The starting design was a nanobody that sat against a largely helical surface of kinesin light chain from Pleosporales, using its three CDR loops and part of its framework. All structures and binding effects described here were inferred by computation, not observed.

Target sequence: MANLASTYRNQGRLKESEELEVQVMETSKRVLTNEHPDTLTSMANLAFTLQSQARHEEALALMERCFQLRELVLGKQHPNTQSSLNTLSDWRAECE

Starting nanobody: EVQLVESGGGLVQAGGSLRLSCVASGIPFSSNILAWYRQPPGNERDWVATISTSTTNYADSVKGRFTVSRDNAKNTLYLQMNSLEPEDTATYYCWDINELIWGQGTLVTVSS

This is the structural model for those sequences.
């Protein structure tokens, strides 16, 4: 699922990527919870797909939530938490 | 408590219209970004439309036929669906992107 979604994104098939990424995120929530690192990874992947579709407000909101949860679960210093923070900085700068 | 509750689904003939509602509680409704997704039988959830404080966006398959709107006084998100086609048959979900919550879904069946 996740590999196929990434392949679709790399091919510019953003609608198909979004469909799979939502499915992966919802499956992870049912099995693992919102706070599981794999669920947080699927949130981040969806945010990148939304950003690629020029849905910037949605992408930013989802990544902000992902960052908040990563900070809570993984801590401020974790590489994934820093990745979300850096991504937010980049996306916010693009809106200037 | 935080929840989203969809309503308004049902059986409608092709060419018909239907209005879905999603009532929110316990969220900062007026400032949050809200979306409609749909899940056709046996398929994944497809994005339909999104509304923020400043913009609306639509999937190409529904542009010109569907209108998303919100009533902040009633904490209610709406989806007006016109010119319905059998391909629009799905369970429709509202989603609050900021809170990461979905409603339970409301089934829309469009018969030919």
């Amino acid at each position: 699922m996740a590999n196929l979604a990434s392949t679709y994104r790399n091919q510019g098939r953003l609608k198909e990527s979004e469909e799979l990424e939502v499915q992966v995120m919802e499956t992870s929530k049912r099995v693992l919870t919102n706070e599981h690192p794999d669920t947080l990874t699927s949130m981040a992947n969806l945010a990148f797909t939304l950003q690629s579709q020029a849905r910037h407000e949605e992408a930013l909101a989802l990544m902000e939530r992902c960052f908040q949860l990563r900070e809570l679960v993984l801590g401020k210093q974790h590489p994934n938490t820093q990745s979300s923070l850096n991504t937010l900085s980049d996306w916010r700068a693009e809106c200037e | 408590e935080v929840q989203l509750v969809e309503s308004g689904g049902g059986l409608v003939q092709a060419g018909g219209s239907l209005r879905l509602s999603c009532v929110a509680s316990g969220i900062p409704f007026s400032s949050n970004i809200l979306a409609w997704y749909r899940q056709p039988p046996g398929n994944e959830r497809d994005w339909v439309a999104t509304i923020s404080t400043s913009t609306t966006n639509y999937a190409d398959s529904v542009k010109g036929r569907f209108t998303v709107s919100r009533d902040n006084a009633k904490n209610t998100l709406y989806l007006q669906m016109n010119s319905l086609e059998p391909e629009d048959t799905a369970t429709y979900y509202c989603w609050d992107i900021n809170e990461l919550i979905w409603g339970q879904g409301t089934l829309v069946t469009v018969s030919s």

Numbering is sequential along each chain and follows no antibody scheme. In CDR3, W95 lay against target M25 and L46, I97 against E58, A61 and L62, and L100 against M43 and R65. Target E57 and E58 met I33 of CDR1 and formed hydrogen bonds with CDR2. Framework residues Y37, E44 to W47 and W102 completed the interface.

## Candidate 1

I33→T + W95→N + L100→P was classed as strongly reducing predicted affinity relative to the start. No reliable pose emerged. Threonine and asparagine offered less nonpolar surface, while proline could have disturbed the backbone hydrogen bond to target K29. Any of the three might have been responsible.

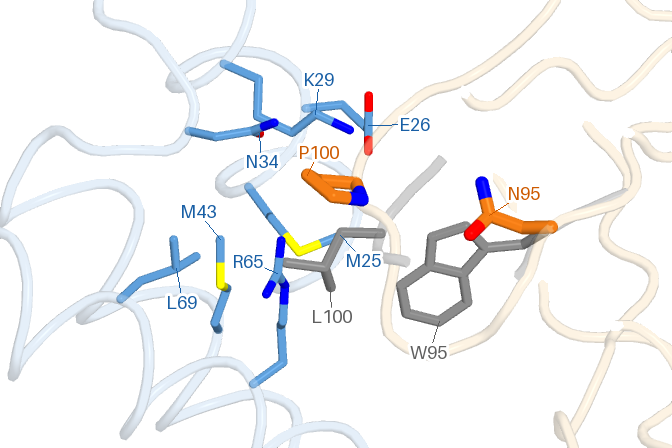
L100→P and W95→N overlaid on the earlier pose, with old side chains gray, new ones orange and target residues, including M25, K29 and M43, blue. These views use one predicted model apiece and draw its polar contacts as dashes; a bond that most other predictions lack is treated as absent in the text.

## Candidate 2

If tested, I33→L + W95→F was expected to come out far behind the start. Both changes preserved hydrophobic character, yet the binder could not be placed with confidence. Phenylalanine may have been too small to span target M25 and L46, or leucine may have fitted poorly beside target E57 and E58.

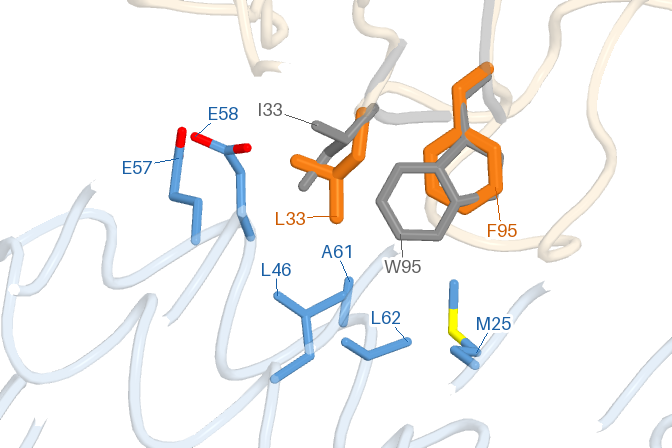
I33→L and W95→F overlaid on the earlier pose, near target M25, L46, E57 and E58.

## Candidate 3

Put simply, T50→A + N57→M was predicted to make the binder stick far less tightly. Its position became uncertain. Alanine lacked the hydroxyl with which T50 could hydrogen-bond to target E58, a plausible cause. Binder N57 had made no lasting contact, but its replacement could also have mattered.

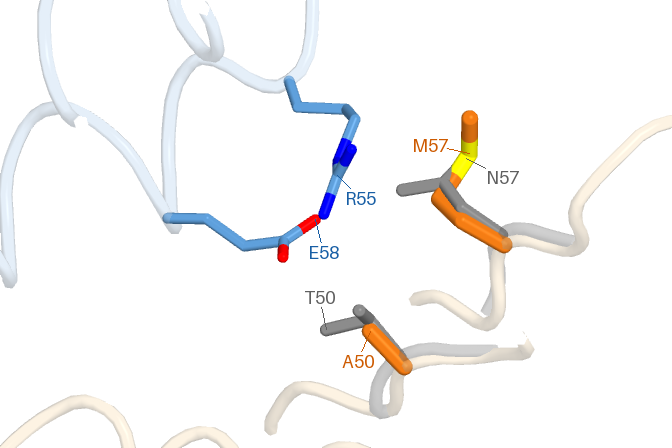
T50→A and N57→M superimposed on the earlier pose, beside target R55 and E58.

## Candidate 4

The predicted classification of S54→H was roughly affinity-neutral. Serine had hydrogen-bonded to target E57, whereas histidine only grazed it, and binder W95 lost contact with target L46. That particular hydrogen bond therefore seemed dispensable. The change was not kept.

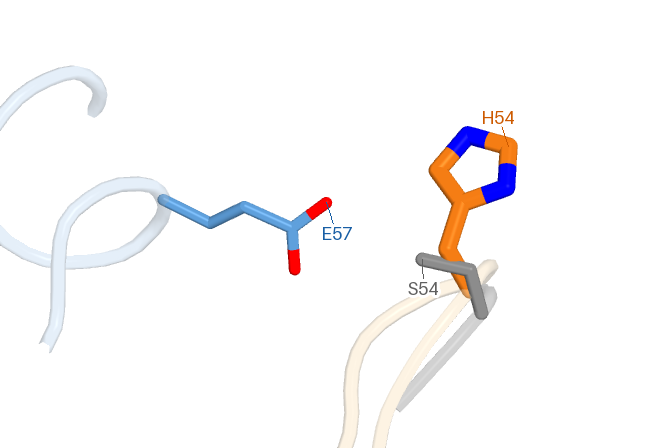
S54→H beside target E57.

## Candidate 5

I33→Y + W95→R was expected to finish far behind the start, still the best design so far. No dependable pose was found. Arginine would have brought a charge to the nonpolar target residues M25 and L46, and tyrosine may have crowded the space where isoleucine had met target E57 and E58.

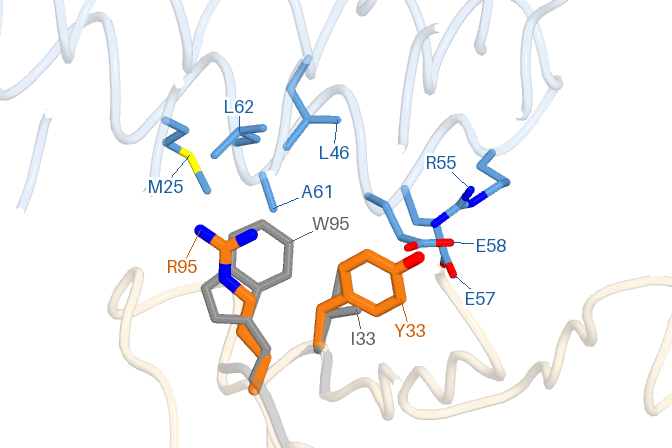
I33→Y and W95→R laid onto the earlier pose, near target M25, L46, E57 and E58.

## Candidate 6

T53→R made the modelled binder stick more tightly and was carried forward. Neither side chain touched the target steadily, and binder E44 lost its contact with target Q23, so the contacts did not explain the gain. Longer-range attraction to the acidic target surface was one possibility.

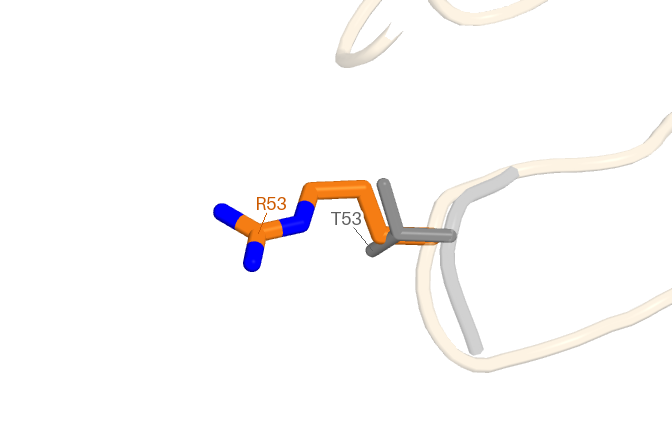
T53→R, with no target residue near enough to be drawn.

## Candidate 7

I97→E was classed as strongly affinity-reducing in the prediction, against the new best design so far. Isoleucine had rested on target E58, A61 and L62, and with glutamate no convincing pose remained. This single change probably both removed hydrophobic packing and set a negative charge against target E58.

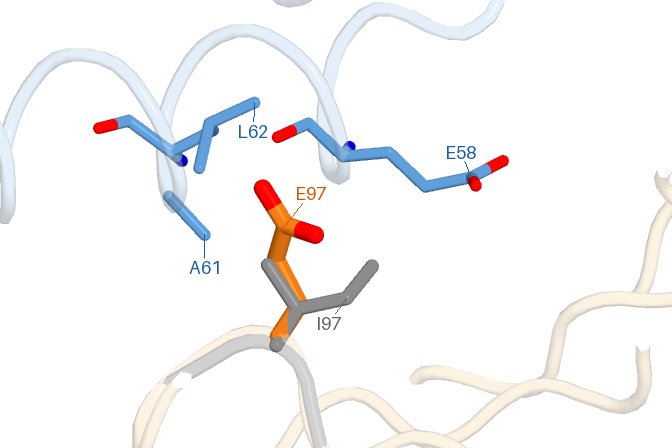
I97→E overlaid on the earlier pose, facing target E58, A61 and L62.

## Candidate 8

If tested, I33→V + L100→W was expected to come out ahead of the best design so far. Leucine had touched target M43 and R65. Tryptophan gave up R65 but spread across target M25, K29, N34, T39, M43 and L69, keeping the backbone hydrogen bond to K29. Valine retained target E58 and exchanged E57 for A61. Elsewhere, binder S52 gained packing against target E57, and binder W95 against target L62.

The broad indole ring plausibly covered surface that leucine could not reach, although its effect was not separated from that of valine. Both changes were kept.

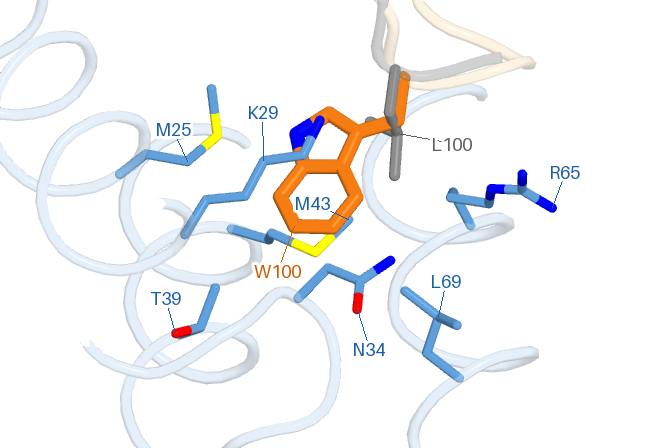
L100→W among target M25, K29, N34, T39, M43, R65 and L69.

## Candidate 9

In plain terms, S54→R + T55→S + T56→I tightened predicted binding, and all three were carried forward. Arginine replaced a hydrogen bond to target E57 with a salt bridge and packing. Binder S55 preserved threonine's hydrogen bond to the same glutamate, while position 56 still made no steady contact. The charge pair was the likeliest explanation, though it was not tried alone.

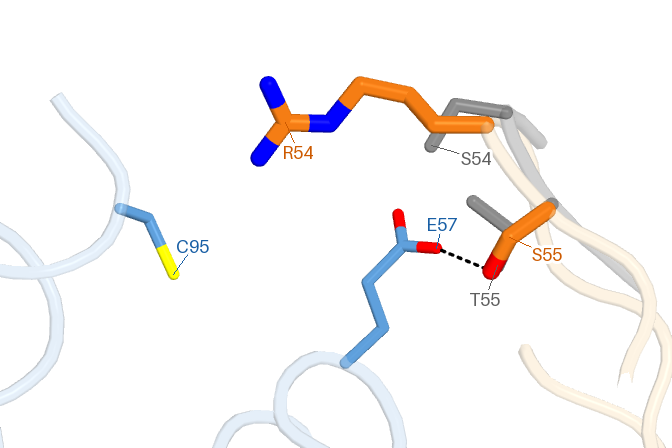
S54→R and T55→S with target E57 and C95.

## Candidate 10

The double reversion R54→S + W100→L was classed as lowering predicted affinity and was set aside. The salt bridge to target E57 became a hydrogen bond again, and packing at position 100 shrank to target M43 and R65. New contacts from binder Y37 to target V22 and from the binder S55 backbone to target E57 apparently did not compensate.

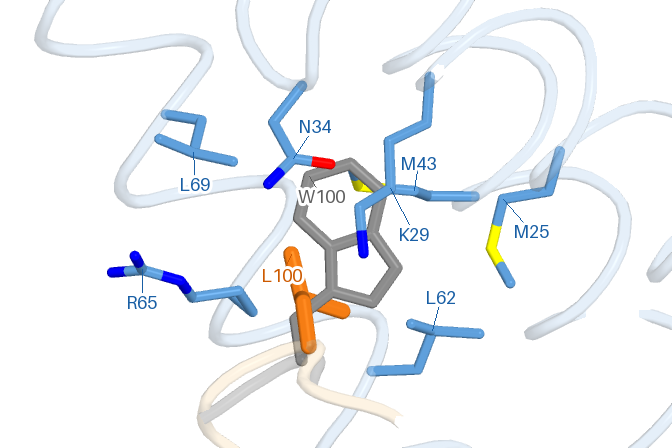
W100→L near target M25, K29, M43 and R65.

## Candidate 11

S52→F + S55→P was expected to fall far behind the best design so far. The binder had no well-defined pose. Both serines had hydrogen-bonded to target E57, which neither new side chain could do. The bulk of phenylalanine or the rigidity of proline may also have distorted CDR2.

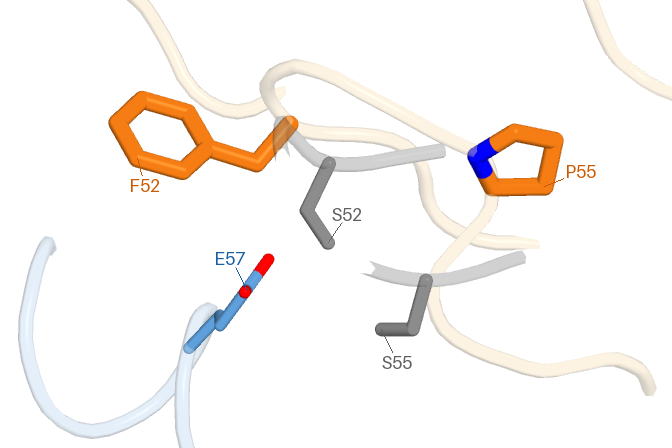
S52→F and S55→P laid onto the earlier pose, beside target E57.

## Candidate 12

Put simply, S52→H was predicted to loosen the binder's hold, and it was dropped. Like serine, histidine hydrogen-bonded to target E57 and lay against it, so the contacts left the loss unexplained. The larger ring may have fitted less comfortably.

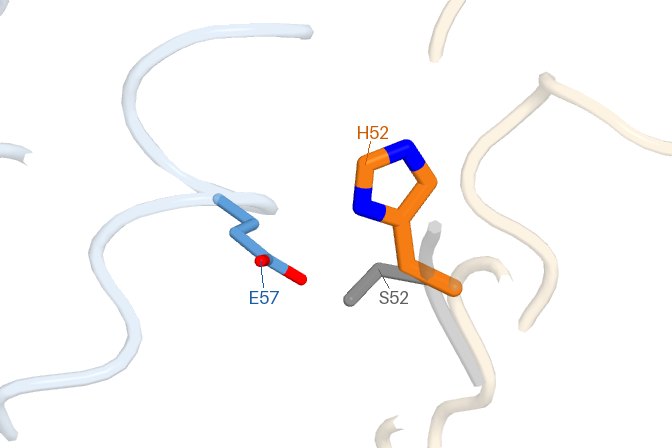
S52→H beside target E57.

## Candidate 13

For S30→G + S52→T, the computed classification was affinity-enhancing, and both changes were kept. Threonine preserved the hydrogen bond and packing with target E57, position 30 had no stable contact before or after, and binder E44 gained contact with target L20. These small differences gave no clear cause. Threonine may have steadied CDR2, or glycine may have relaxed CDR1.

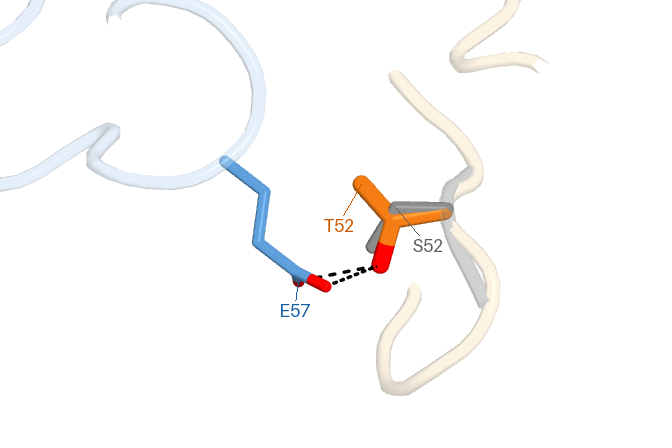
S52→T beside target E57.

## Candidate 14

If tested, V33→K + S55→H was expected to trail the best design so far by a wide margin. No trustworthy pose was obtained. Lysine might seem suited to an acidic patch, but valine had packed against target E58 and A61, where a long charged chain may not have fitted. Histidine could equally have disrupted the hydrogen bond from binder S55 to target E57.

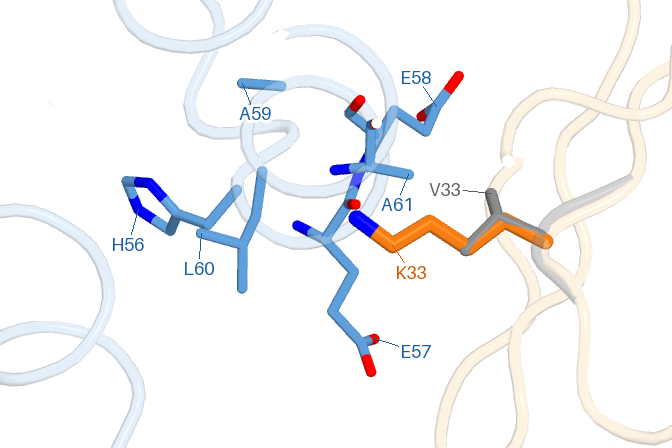
V33→K superimposed on the earlier pose, near target E57, E58 and A61.

## Candidate 15

E99→D + W100→L made the modelled binder stick less tightly and was not retained. Leucine again packed only against target M43 and R65, while aspartate lost glutamate's glancing contact with R65. Binder Y37 also stopped packing against target E18, and binder E44 no longer lay close to the like charge of target E19. The result again suggested that W100 mattered, without isolating it.

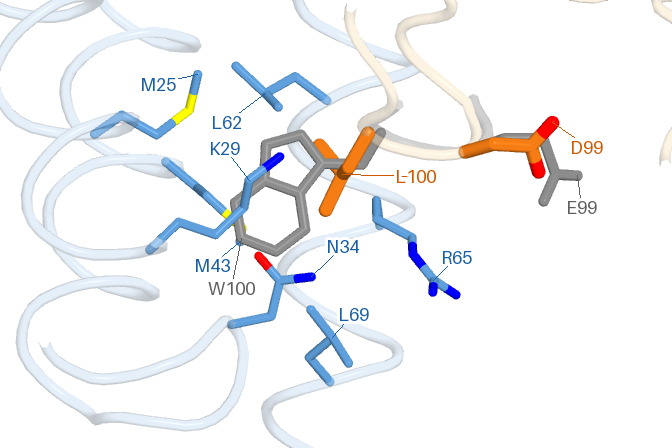
W100→L and E99→D near target K29, M43 and R65.

## Candidate 16

R54→K + I97→E was classed as sharply reducing predicted affinity and was discarded. The binder could not be reliably placed. Lysine retained the positive charge that had paired with target E57, whereas I97→E had already caused a large loss alone, making it the likelier cause.

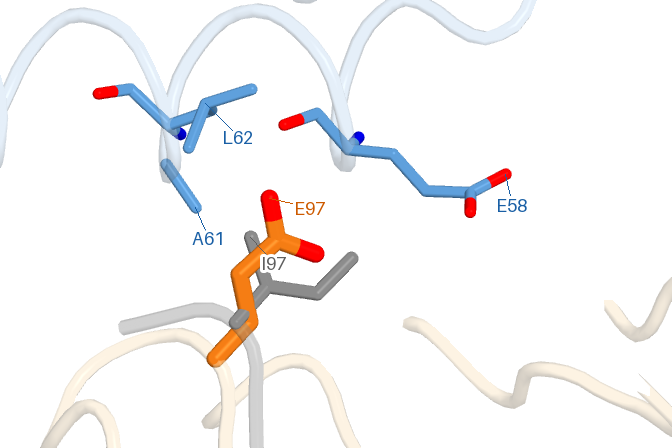
I97→E near target E58, A61 and L62.

## The resulting design

Candidate 13 was the best design overall, with far better predicted binding than the start and a confidently modelled interface. It carried S30→G + I33→V + S52→T + T53→R + S54→R + T55→S + T56→I + L100→W.

Final sequence: EVQLVESGGGLVQAGGSLRLSCVASGIPFGSNVLAWYRQPPGNERDWVATITRRSINYADSVKGRFTVSRDNAKNTLYLQMNSLEPEDTATYYCWDINEWIWGQGTLVTVSS

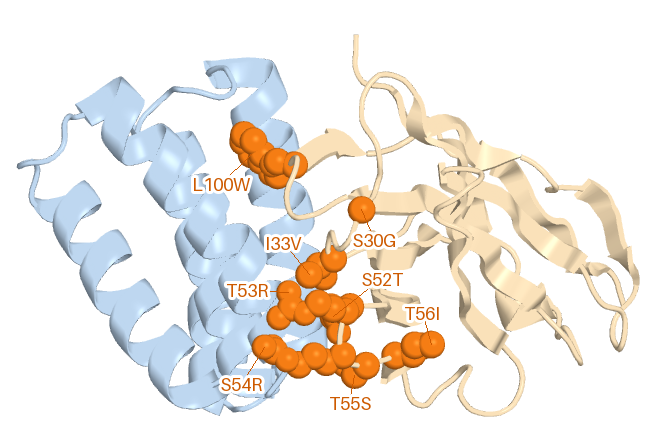
The whole final complex, with the target pale blue, the binder pale orange and side chains that differ from the start as orange spheres.

The predictions favored a hydrophobic CDR3, with W95 over target M25, L46 and L62, I97 against target E58, A61 and L62, and a broad aromatic side chain at 100 reaching target K29, M43 and their neighbors. A compact branched residue suited binder position 33. Framework Y37, E44 to W47 and W102 supported the interface but were never varied.

Around target E57 and E58, the predictions favored small hydroxyl side chains at binder positions 50, 52 and 55, with arginine at 54 forming a salt bridge. Arginine at 53 helped without a steady contact.

The clearest things to avoid in the binder were glutamate at 97 and histidine at 52, each unfavorable alone. On the weaker evidence of combined changes, the predictions also disfavored replacing W95, shrinking W100, placing long or bulky residues at 33, and removing the hydroxyls at 50, 52 and 55.